The site on HsaB, the reductase subunit of a bacterial flavin-dependent monooxygenase, posed a problem of mixed chemistry. Arginines, a lysine and aspartates lay among aromatic rings and exposed backbone groups, so a partner had to cover nonpolar surface while accommodating the polar groups beside it. The starting binder, a 63-residue miniprotein, approached with two helices and the loop between them.

Target sequence: MLDQHFRDLMAGVCAPVAVVTTADGDGPHGATVSSLASLSLRPALISIALDRRSRLLSRIQAAGRFGVNVLSAGQDDLATVFAKPGADRFSAARWSPSSGLPRLDDVAGWAVCELAQAVPAGDHLLLVGQVVLAVSAPRPPLVYSHRTFGTHSRFAARPRTPLADHIAACSR

Starting binder: HRRKFTEEEKKIIRGFVEYMLEELLFRNGDVEDENPELYELFDEYYPLYKEMLKEEEEEARRQ

In silico complex, binder last:
Amino acid sequence: MLDQHFRDLMAGVCAPVAVVTTADGDGPHGATVSSLASLSLRPALISIALDRRSRLLSRIQAAGRFGVNVLSAGQDDLATVFAKPGADRFSAARWSPSSGLPRLDDVAGWAVCELAQAVPAGDHLLLVGQVVLAVSAPRPPLVYSHRTFGTHSRFAARPRTPLADHIAACSR
Amino acid sequence: HRRKFTEEEKKIIRGFVEYMLEELLFRNGDVEDENPELYELFDEYYPLYKEMLKEEEEEARRQ
């Protein structure tokens, strides 16, 4: 059956895990996505897909901007909190405003995006965001693959080569 | 401190947790619904799932 074959295909594809956020007069809003992708360098664009029924989607369309919290490997519990409906998810998280958007603590990356385009695509909308601020940290990323969470193989306790260390020491 | 998981326990835990993770991550968004009991059960089982995976990883290393 195509639906099961499609699910099985996608289960083998690695996806970054992020929490997309926005804010308005009602406070912070956010939801977990596995749909983050880079789209363009000039201008700097990313895409995310959100379910058409998502309350975050209508909030982002009204606010015209959103934050992208690229989660780090230790944040799988936080990812599940922001993936579930309902509850006050921000009470379970340490966060602070950055450019007026909710930035979660200890993330592997942070981006501030202006909403450039929203494209209907099946049961989701594909949001194109123009990146106006980007910050990265040297933290292992949270990855979803094979129906579970993990990290990039480099951070799964693999030895570094001594040559990489020598190159870093020589660089100035 | 949990004893080793039986194969039947592993099947149940893995089946439920991986189903829930797939549903939640395909969703991409905060959708109001539906069965809050499922999310409560997920919260109960997800730590057990992680413990089970650590146990399987340790067993694989010994073999």
């Amino acid at each position: 059956m195509l639906d099961q074959h499609f699910r099985d295909l996608m289960a083998g594809v690695c996806a970054p895990v992020a929490v997309v956020t926005t804010a308005d007069g009602d406070g912070p809003h956010g939801a977990t996505v596995s749909s983050l992708a880079s789209l363009s360098l000039r201008p700097a664009l990313i895409s995310i897909a959100l379910d058409r029924r998502s309350r975050l989607l209508s909030r982002i369309q009204a606010a015209g901007r959103f934050g992208v919290n690229v989660l780090s490997a230790g944040q799988d519990d936080l990812a599940t909190v922001f993936a579930k409906p309902g509850a006050d998810r921000f009470s379970a998280a340490r966060w602070s405003p950055s450019s007026g958007l909710p930035r979660l603590d200890d993330v592997a990356g942070w981006a501030v995006c202006e909403l450039a385009q929203a494209v209907p695509a099946g049961d989701h909308l594909l949001l194109v965001g123009q990146v106006v601020l980007a910050v990265s940290a040297p933290r292992p990323p949270l990855v979803y693959s094979h129906r579970t969470f993990g990290t990039h193989s480099r951070f799964a306790a693999r030895p570094r080569t001594p040559l990489a260390d020598h190159i870093a020491a020589c660089s100035r | 401190h949990r004893r080793k998981f039986t194969e039947e326990e592993k099947k149940i835990i893995r089946g439920f947790v991986e189903y829930m993770l797939e549903e939640l991550l395909f969703r991409n968004g905060d959708v109001e619904d539906e069965n809050p009991e499922l999310y409560e059960l997920f919260d109960e089982y997800y730590p057990l799932y992680k413990e089970m995976l650590k146990e399987e990883e340790e067993e694989a290393r010994r073999q």

All structures and changes in binding described here were predicted by computer, and none was measured. Each mutant was built on the template, the best design up to that point, and compared with it.

## Mutant 1: Two glutamates

Glu18→Ala and Glu22→Gln removed two charges from the binder's first helix. Both glutamates had packed against the target's Arg147, and Glu22 had formed salt bridges with it and with Arg7. The mutant matched the template in silico and was not adopted. Ala18 still touched Arg147, while Gln22 hydrogen-bonded to the backbone of Arg7, perhaps compensating for the lost ion pairs.

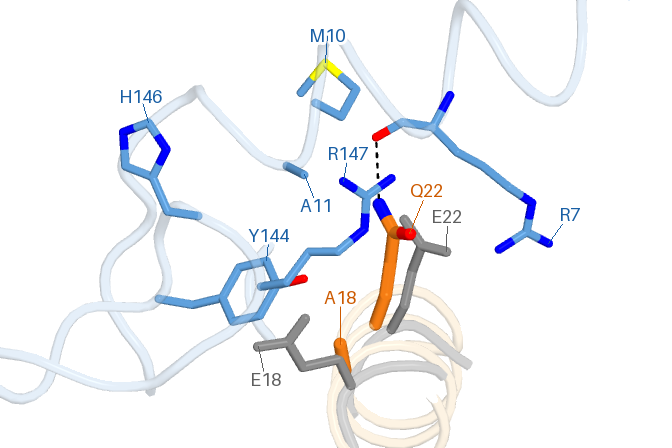
Glu18→Ala and Glu22→Gln near the target's Arg7 and Arg147, with old side chains gray, new ones orange and target residues blue. The close-ups each come from a single predicted structure, whose polar contacts are dashed; the text follows the consensus of the predictions, so the two can differ.

## Mutant 2: Beside Phe149

Leu21→Tyr in the first helix accompanied Tyr46→Ser in the second. Both original residues had rested on the target's Phe149, and Tyr46 had also hydrogen-bonded to its Asp76. The pair was predicted to destabilize the complex. Tyr21 reached further, to the target's Thr80, Tyr144 and Thr148, but Ser46 made no lasting contact. Losing the ring at 46, or crowding at 21, may have outweighed the added packing.

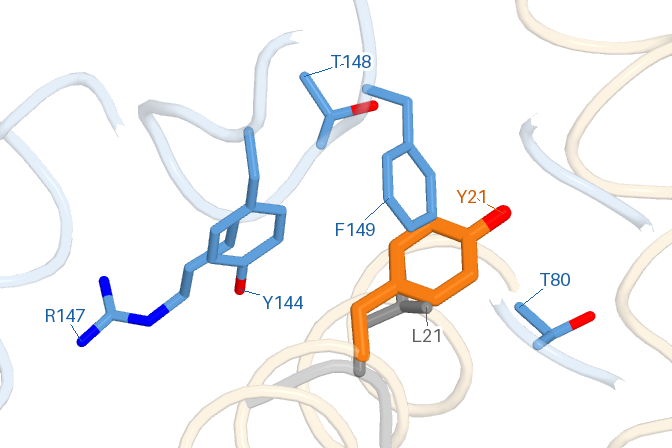
Leu21→Tyr among the target's Thr80, Tyr144, Thr148 and Phe149.

## Mutant 3: An amide and a ring

Asn28→Gln lengthened a loop residue that had packed on the target's Val33 and hydrogen-bonded to Ser34, Ser35 and Asp51. Tyr46→Trp enlarged the ring lying against the target's Asp76 and Phe149. This mutant outperformed the template in silico and replaced it. Gln28 kept the asparagine's contacts, while Trp46 added packing on the target's Thr80 and moved its hydrogen bond from Asp76 to Asp77. The broader indole offered a plausible explanation, although neither mutation was tested alone.

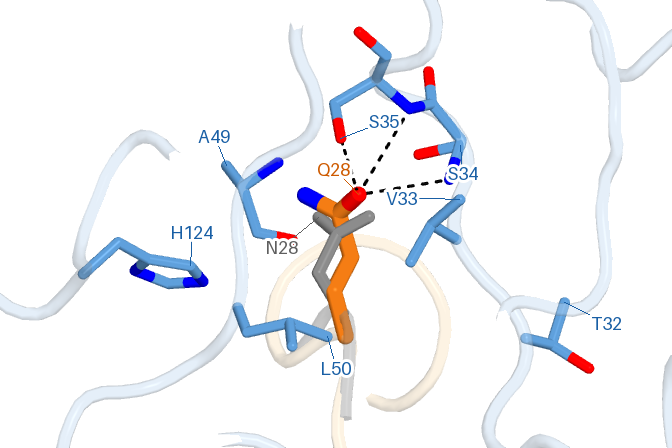
Asn28→Gln beside the target's Val33, Ser34 and Ser35.

## Mutant 4: The end of the first helix

Leu25→Asn was combined with Arg27→Gln. Leu25 had packed on the target's Tyr144 and Phe149, and Arg27 had lain against its Asp51, near the like-charged Arg53, with a backbone hydrogen bond to His124. The mutant underperformed in silico. Asn25 hydrogen-bonded to the target's Ser34 but lost Phe149, and Gln27 only grazed the surface. A short polar amide was probably a poor substitute for leucine against aromatic rings.

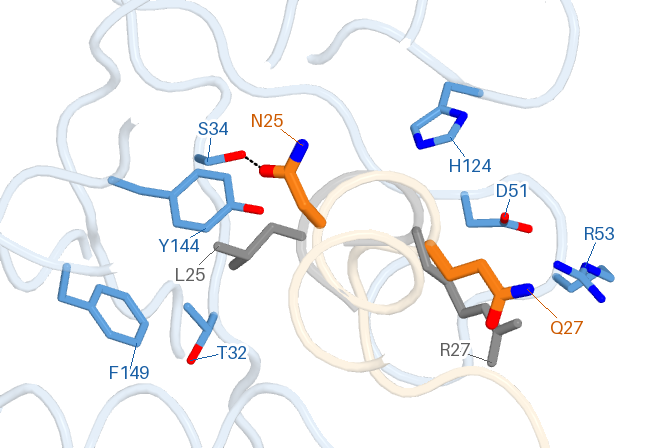
Leu25→Asn and Arg27→Gln near the target's Ser34, Asp51, Arg53, Tyr144 and Phe149.

## Mutant 5: Along the second helix

Phe42→Leu replaced a ring that had touched the target's Thr80 and Lys84, and Lys50→Glu reversed a charge paired with its Asp76 and Asp77. Together they were predicted to destabilize the complex. Leu42 retained only Lys84, and Glu50 faced two carboxylates. Repulsion in place of attraction was a likely cause, possibly compounded by the reduced packing.

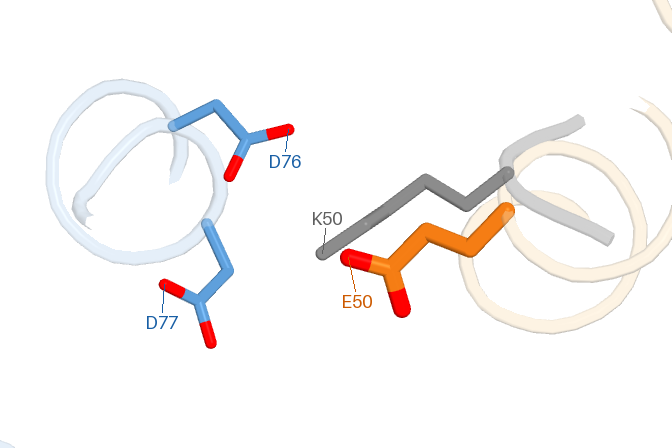
Lys50→Glu opposite the target's Asp76 and Asp77.

## Mutant 6: An isomer and a charge reversal

Leu21→Ile altered the branching of a side chain on the target's Phe149, while Glu23→Lys removed a salt-bridge partner of its Arg7. Predicted stability was essentially unchanged, and the template stayed. Ile21 touched both Tyr144 and Phe149 of the target, whereas Lys23 found no steady partner. The salt bridge seemed dispensable, unless the extra packing masked its loss.

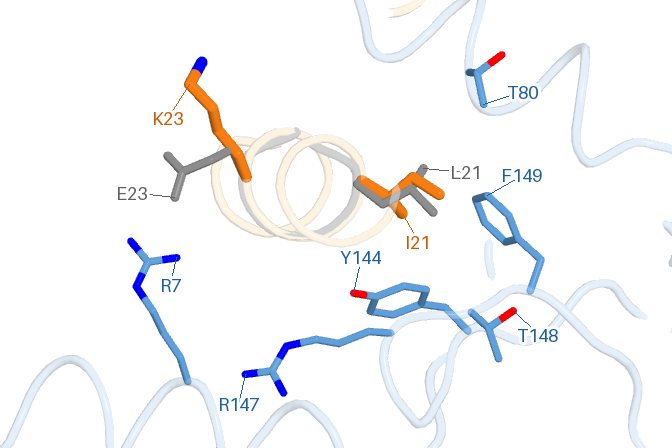
Leu21→Ile and Glu23→Lys near the target's Arg7, Tyr144 and Phe149.

## Mutant 7: Two long side chains

Glu22→Arg reversed the charge that had bridged the target's Arg7 and Arg147, and Leu25→Met changed the residue against its Tyr144 and Phe149. In silico the mutant was level with the template, and neither mutation was kept. Met25 extended its packing to the target's Thr32 and Ser34, while Arg22 lay against both arginines and gained a backbone hydrogen bond to Tyr144. Better packing and charge repulsion may have cancelled.

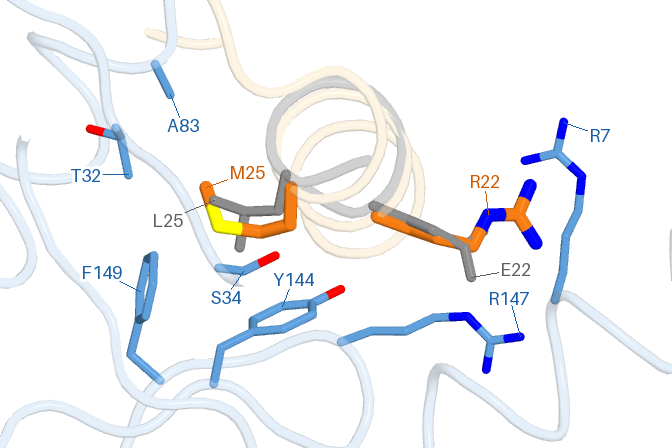
Glu22→Arg and Leu25→Met among the target's Arg7, Thr32, Ser34, Tyr144, Arg147 and Phe149.

## Mutant 8: Methionine with another partner

Leu25→Met, again at the target's Tyr144 and Phe149, was now paired with Glu18→Gln, where the glutamate had packed on its Arg147. The combination was predicted to stabilize the complex and became the template. Gln18 preserved the existing contact, and Met25 again added the target's Thr32 and Ser34. The flexible, unbranched methionine may have filled this space more fully, though a contribution from Gln18 could not be excluded.

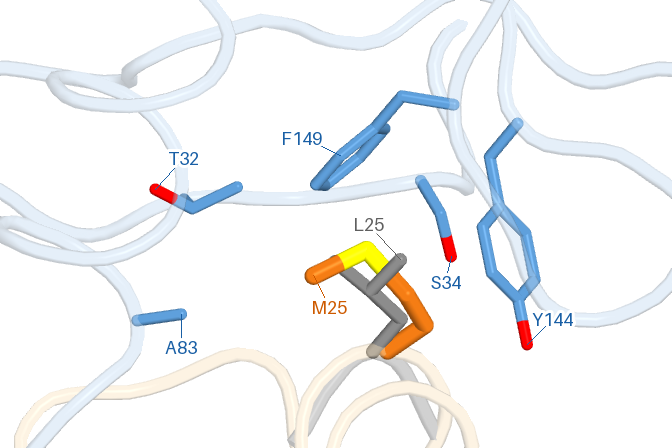
Leu25→Met against the target's Thr32, Ser34, Tyr144 and Phe149.

## Mutant 9: Two neutralized charges

Glu22→Gln removed the charge paired with the target's Arg7 and Arg147, and Arg27→Gln removed the one near its Arg53. The mutant neither outperformed nor underperformed in silico and was set aside. Gln22 hydrogen-bonded to both of its former partners, and Gln27 kept the backbone bond to the target's His124. This tolerance suggested that Asn25 had been the greater liability in mutant 4.

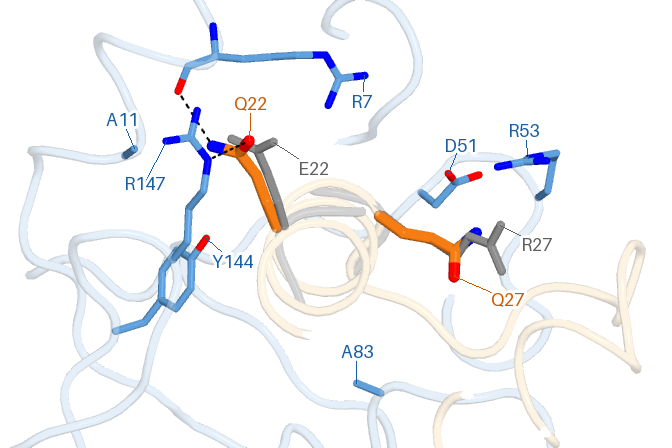
Glu22→Gln and Arg27→Gln near the target's Arg7, Arg53 and Arg147.

## Mutant 10: In and near the loop

Arg27→Gln, beside the target's Arg53 and His124, recurred with Glu34→Asp, at a binder loop position that had no steady target contact. No appreciable change in stability was predicted, so the template remained. Gln27 packed on the target's Asp51 and held the bond to His124, while Asp34 stayed uninvolved. Relieving the apparent repulsion from Arg53 seemed to be worth little.

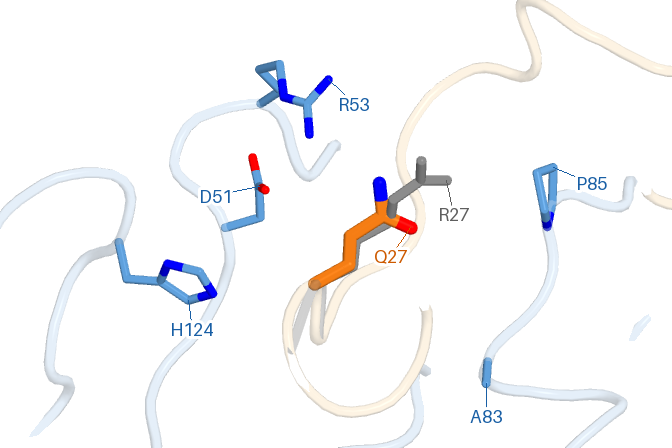
Arg27→Gln near the target's Asp51, Arg53 and His124.

## Mutant 11: Larger nonpolar surfaces

Gln18→Leu changed a contact with the target's Arg147. Asp30→Tyr replaced a loop carboxylate that had hydrogen-bonded to the target's Ser54 and to the backbone of Arg55 and Leu56. This mutant underperformed the template in silico. Leu18 still touched Arg147, but Tyr30 lay against a different patch of the target, Lys84, Pro85 and Arg89, hydrogen-bonding to the last. A small carboxylate suits backbone NH groups at the start of a helix, and losing that network was the likelier cost.

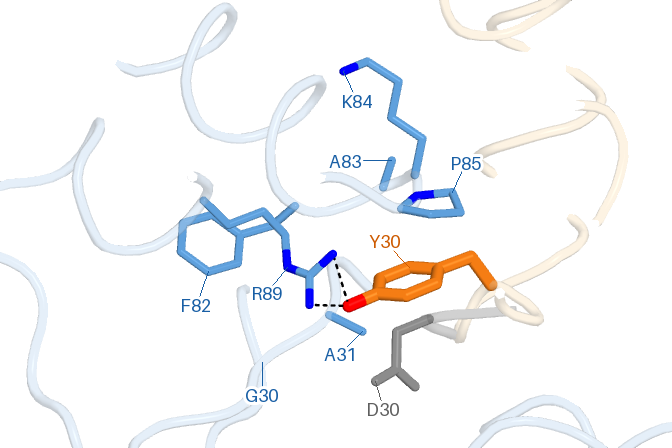
Asp30→Tyr beside the target's Lys84, Pro85 and Arg89.

## Mutant 12: Two leucines

Leu21→Phe put a ring where leucine had met the target's Phe149. Leu53→Arg, in the binder's second helix, altered a residue that had only brushed the target's Thr148. The prediction was a less stable complex. Phe21 packed on the target's Tyr144 and Phe149, but the binder's Met25 lost Thr32 and Phe149, and the new arginine remained marginal. The ring may have crowded its neighbor, consistent with aromatic residues at 21 appearing only in poorer mutants while isoleucine was tolerated.

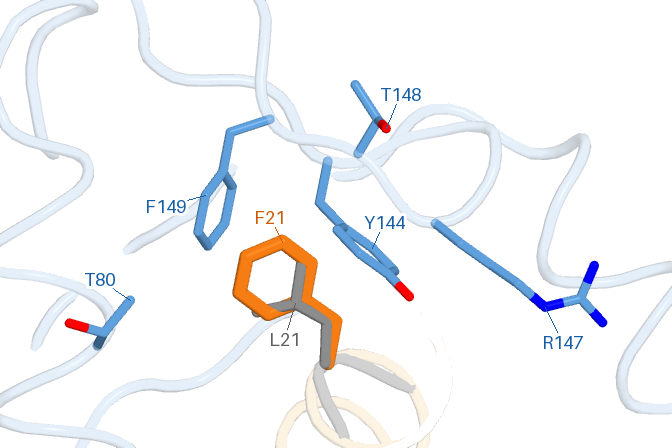
Leu21→Phe near the target's Tyr144 and Phe149.

## Mutant 13: Methionine and tryptophan

Met25→Arg and Trp46→Met changed two residues that had shared the target's Phe149. Met25 had also touched its Thr32, Ser34 and Tyr144, and Trp46 its Asp76, Asp77 and Thr80. These mutations were predicted to destabilize the complex. Arg25 hydrogen-bonded to the target's backbone at Met10 and Val13 but gave up Thr32 and Phe149, while Met46 retained Phe149 alone. The new polar bonds apparently could not repay the lost packing.

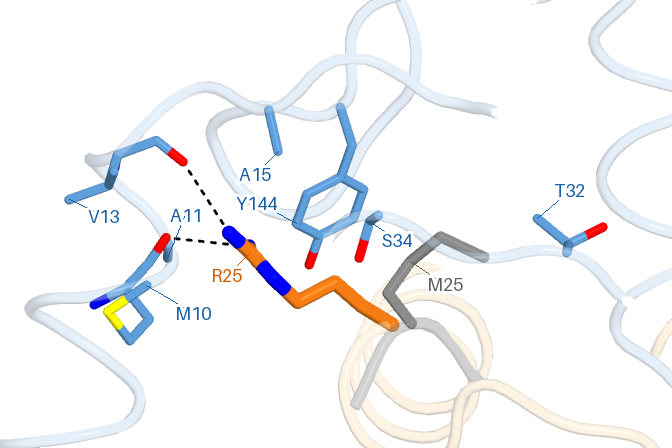
Met25→Arg near the target's Met10, Val13, Ser34 and Tyr144.

## Mutant 14: A ring and an ion pair

Phe26→Leu shrank a first-helix residue that had covered the target's Phe6, Arg7 and Met10. Asp43→Lys reversed a second-helix charge paired with its Lys84. In silico, the mutant underperformed. Leu26 reached only Arg7 of those three, Lys43 sat against the like-charged Lys84, and the binder's Leu24 and Phe42 both lost that lysine. Either the smaller nonpolar surface or the repulsion could have been responsible.

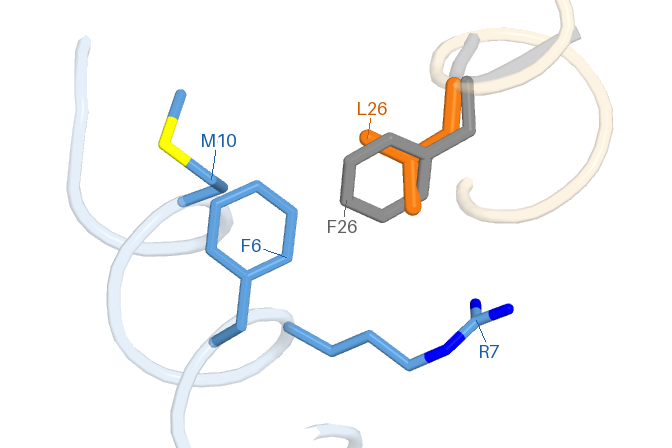
Phe26→Leu beside the target's Phe6, Arg7 and Met10.

## Mutant 15: The periphery

Asp33→Leu in the binder's loop and Arg61→Val near its C-terminus replaced residues that had scarcely reached the target's Pro85 and Ala157, respectively. The pair was predicted to destabilize the complex. Neither new side chain made steady contact, so direct interactions explained little. However, the binder's Asp30 lost part of its hold on the target's Ser54, Arg55 and Leu56, hinting at a shifted loop.

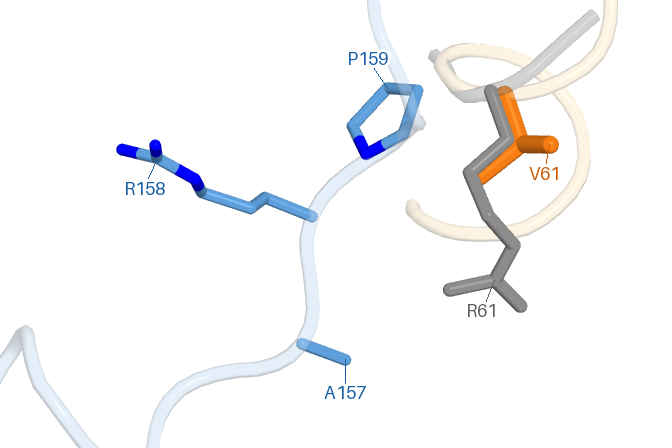
Arg61→Val near the target's Ala157, Arg158 and Pro159.

## Mutant 16: Opposite sides of the first helix

Glu22→Gln, at the target's Arg7 and Arg147, was joined by Leu24→Met, where leucine had packed on its Ala83 and Lys84. The mutant performed about as well as the template in silico and was not retained. Met24 kept both contacts and Gln22 hydrogen-bonded to both arginines, although the binder's Phe42 lost Lys84. Methionine appeared to offer nothing here beyond what leucine supplied.

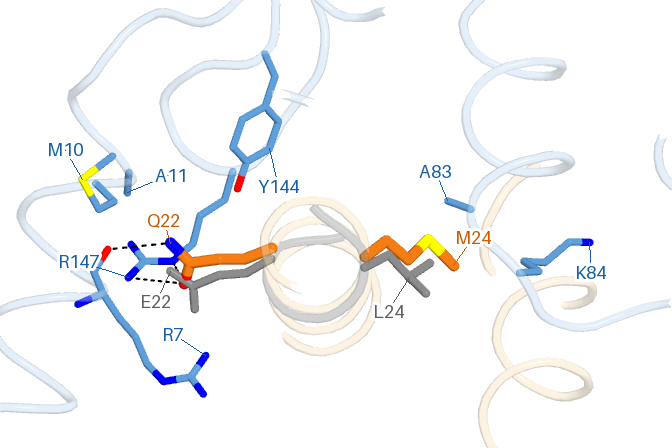
Glu22→Gln and Leu24→Met near the target's Arg7, Ala83, Lys84 and Arg147.

## Mutant 17: Two conservative exchanges

Glu22→Gln again removed the charge between the target's Arg7 and Arg147, while Glu34→Asp shortened a binder loop residue with no steady partner. The predicted effect on stability was negligible, and the template stood. Gln22 once more exchanged salt bridges for hydrogen bonds, and Asp34 made no lasting contact. Position 22 did not appear to need its charge.

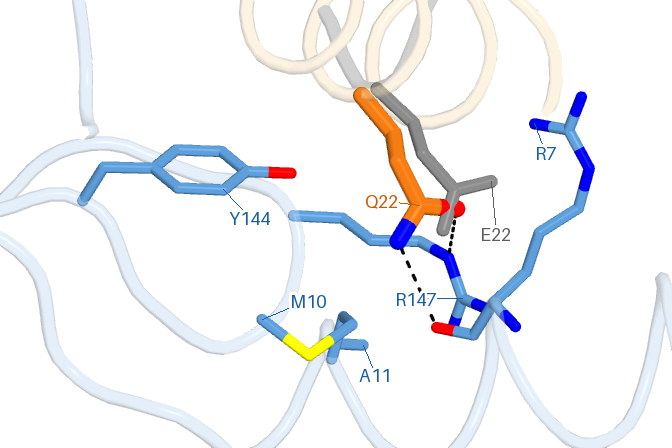
Glu22→Gln between the target's Arg7 and Arg147.

## What the predictions favored

The best design was mutant 8, carrying Glu18→Gln, Leu25→Met, Asn28→Gln and Tyr46→Trp. It outperformed the starting binder in silico, and its interface was predicted with confidence.

Final binder: HRRKFTEEEKKIIRGFVQYMLEELMFRQGDVEDENPELYELFDEYWPLYKEMLKEEEEEARRQ

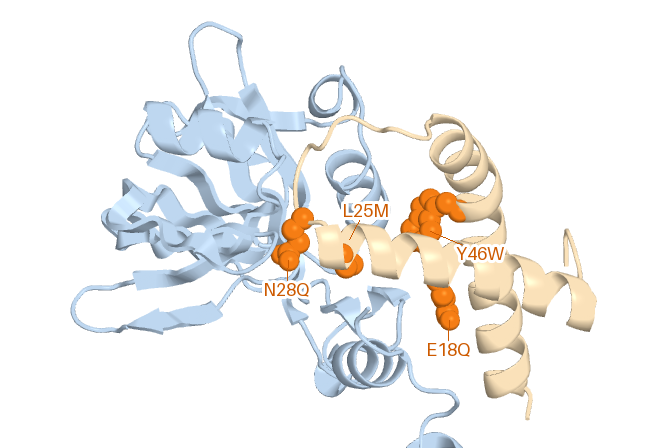
The final complex, with the target pale blue, the binder pale orange and side chains that differ from the start as orange spheres.

Because mutations came in pairs, individual preferences remained inferences. The predictions favored close packing around the target's Tyr144 and Phe149, supplied by an aliphatic residue at binder position 21, methionine at 25 and a large aromatic, preferably tryptophan, at 46. They also favored keeping Phe26 against the target's Phe6 and Met10, and Phe42 against its Thr80.

Among the binder's polar residues, the predictions favored an amide at 28 for the target's Ser34 and Ser35, Asp30 for its Ser54 to Leu56, Asp43 for its Lys84, and Lys50 for its Asp76 and Asp77. Charges at binder positions 18, 22, 23 and 27 appeared negotiable. The changes to avoid were those found in mutants with weaker predicted binding: rings at 21 or 30, asparagine or arginine at 25, smaller side chains at 26, 42 or 46, reversed charges at 43 or 50, and nonpolar replacements at the peripheral positions 33 and 61.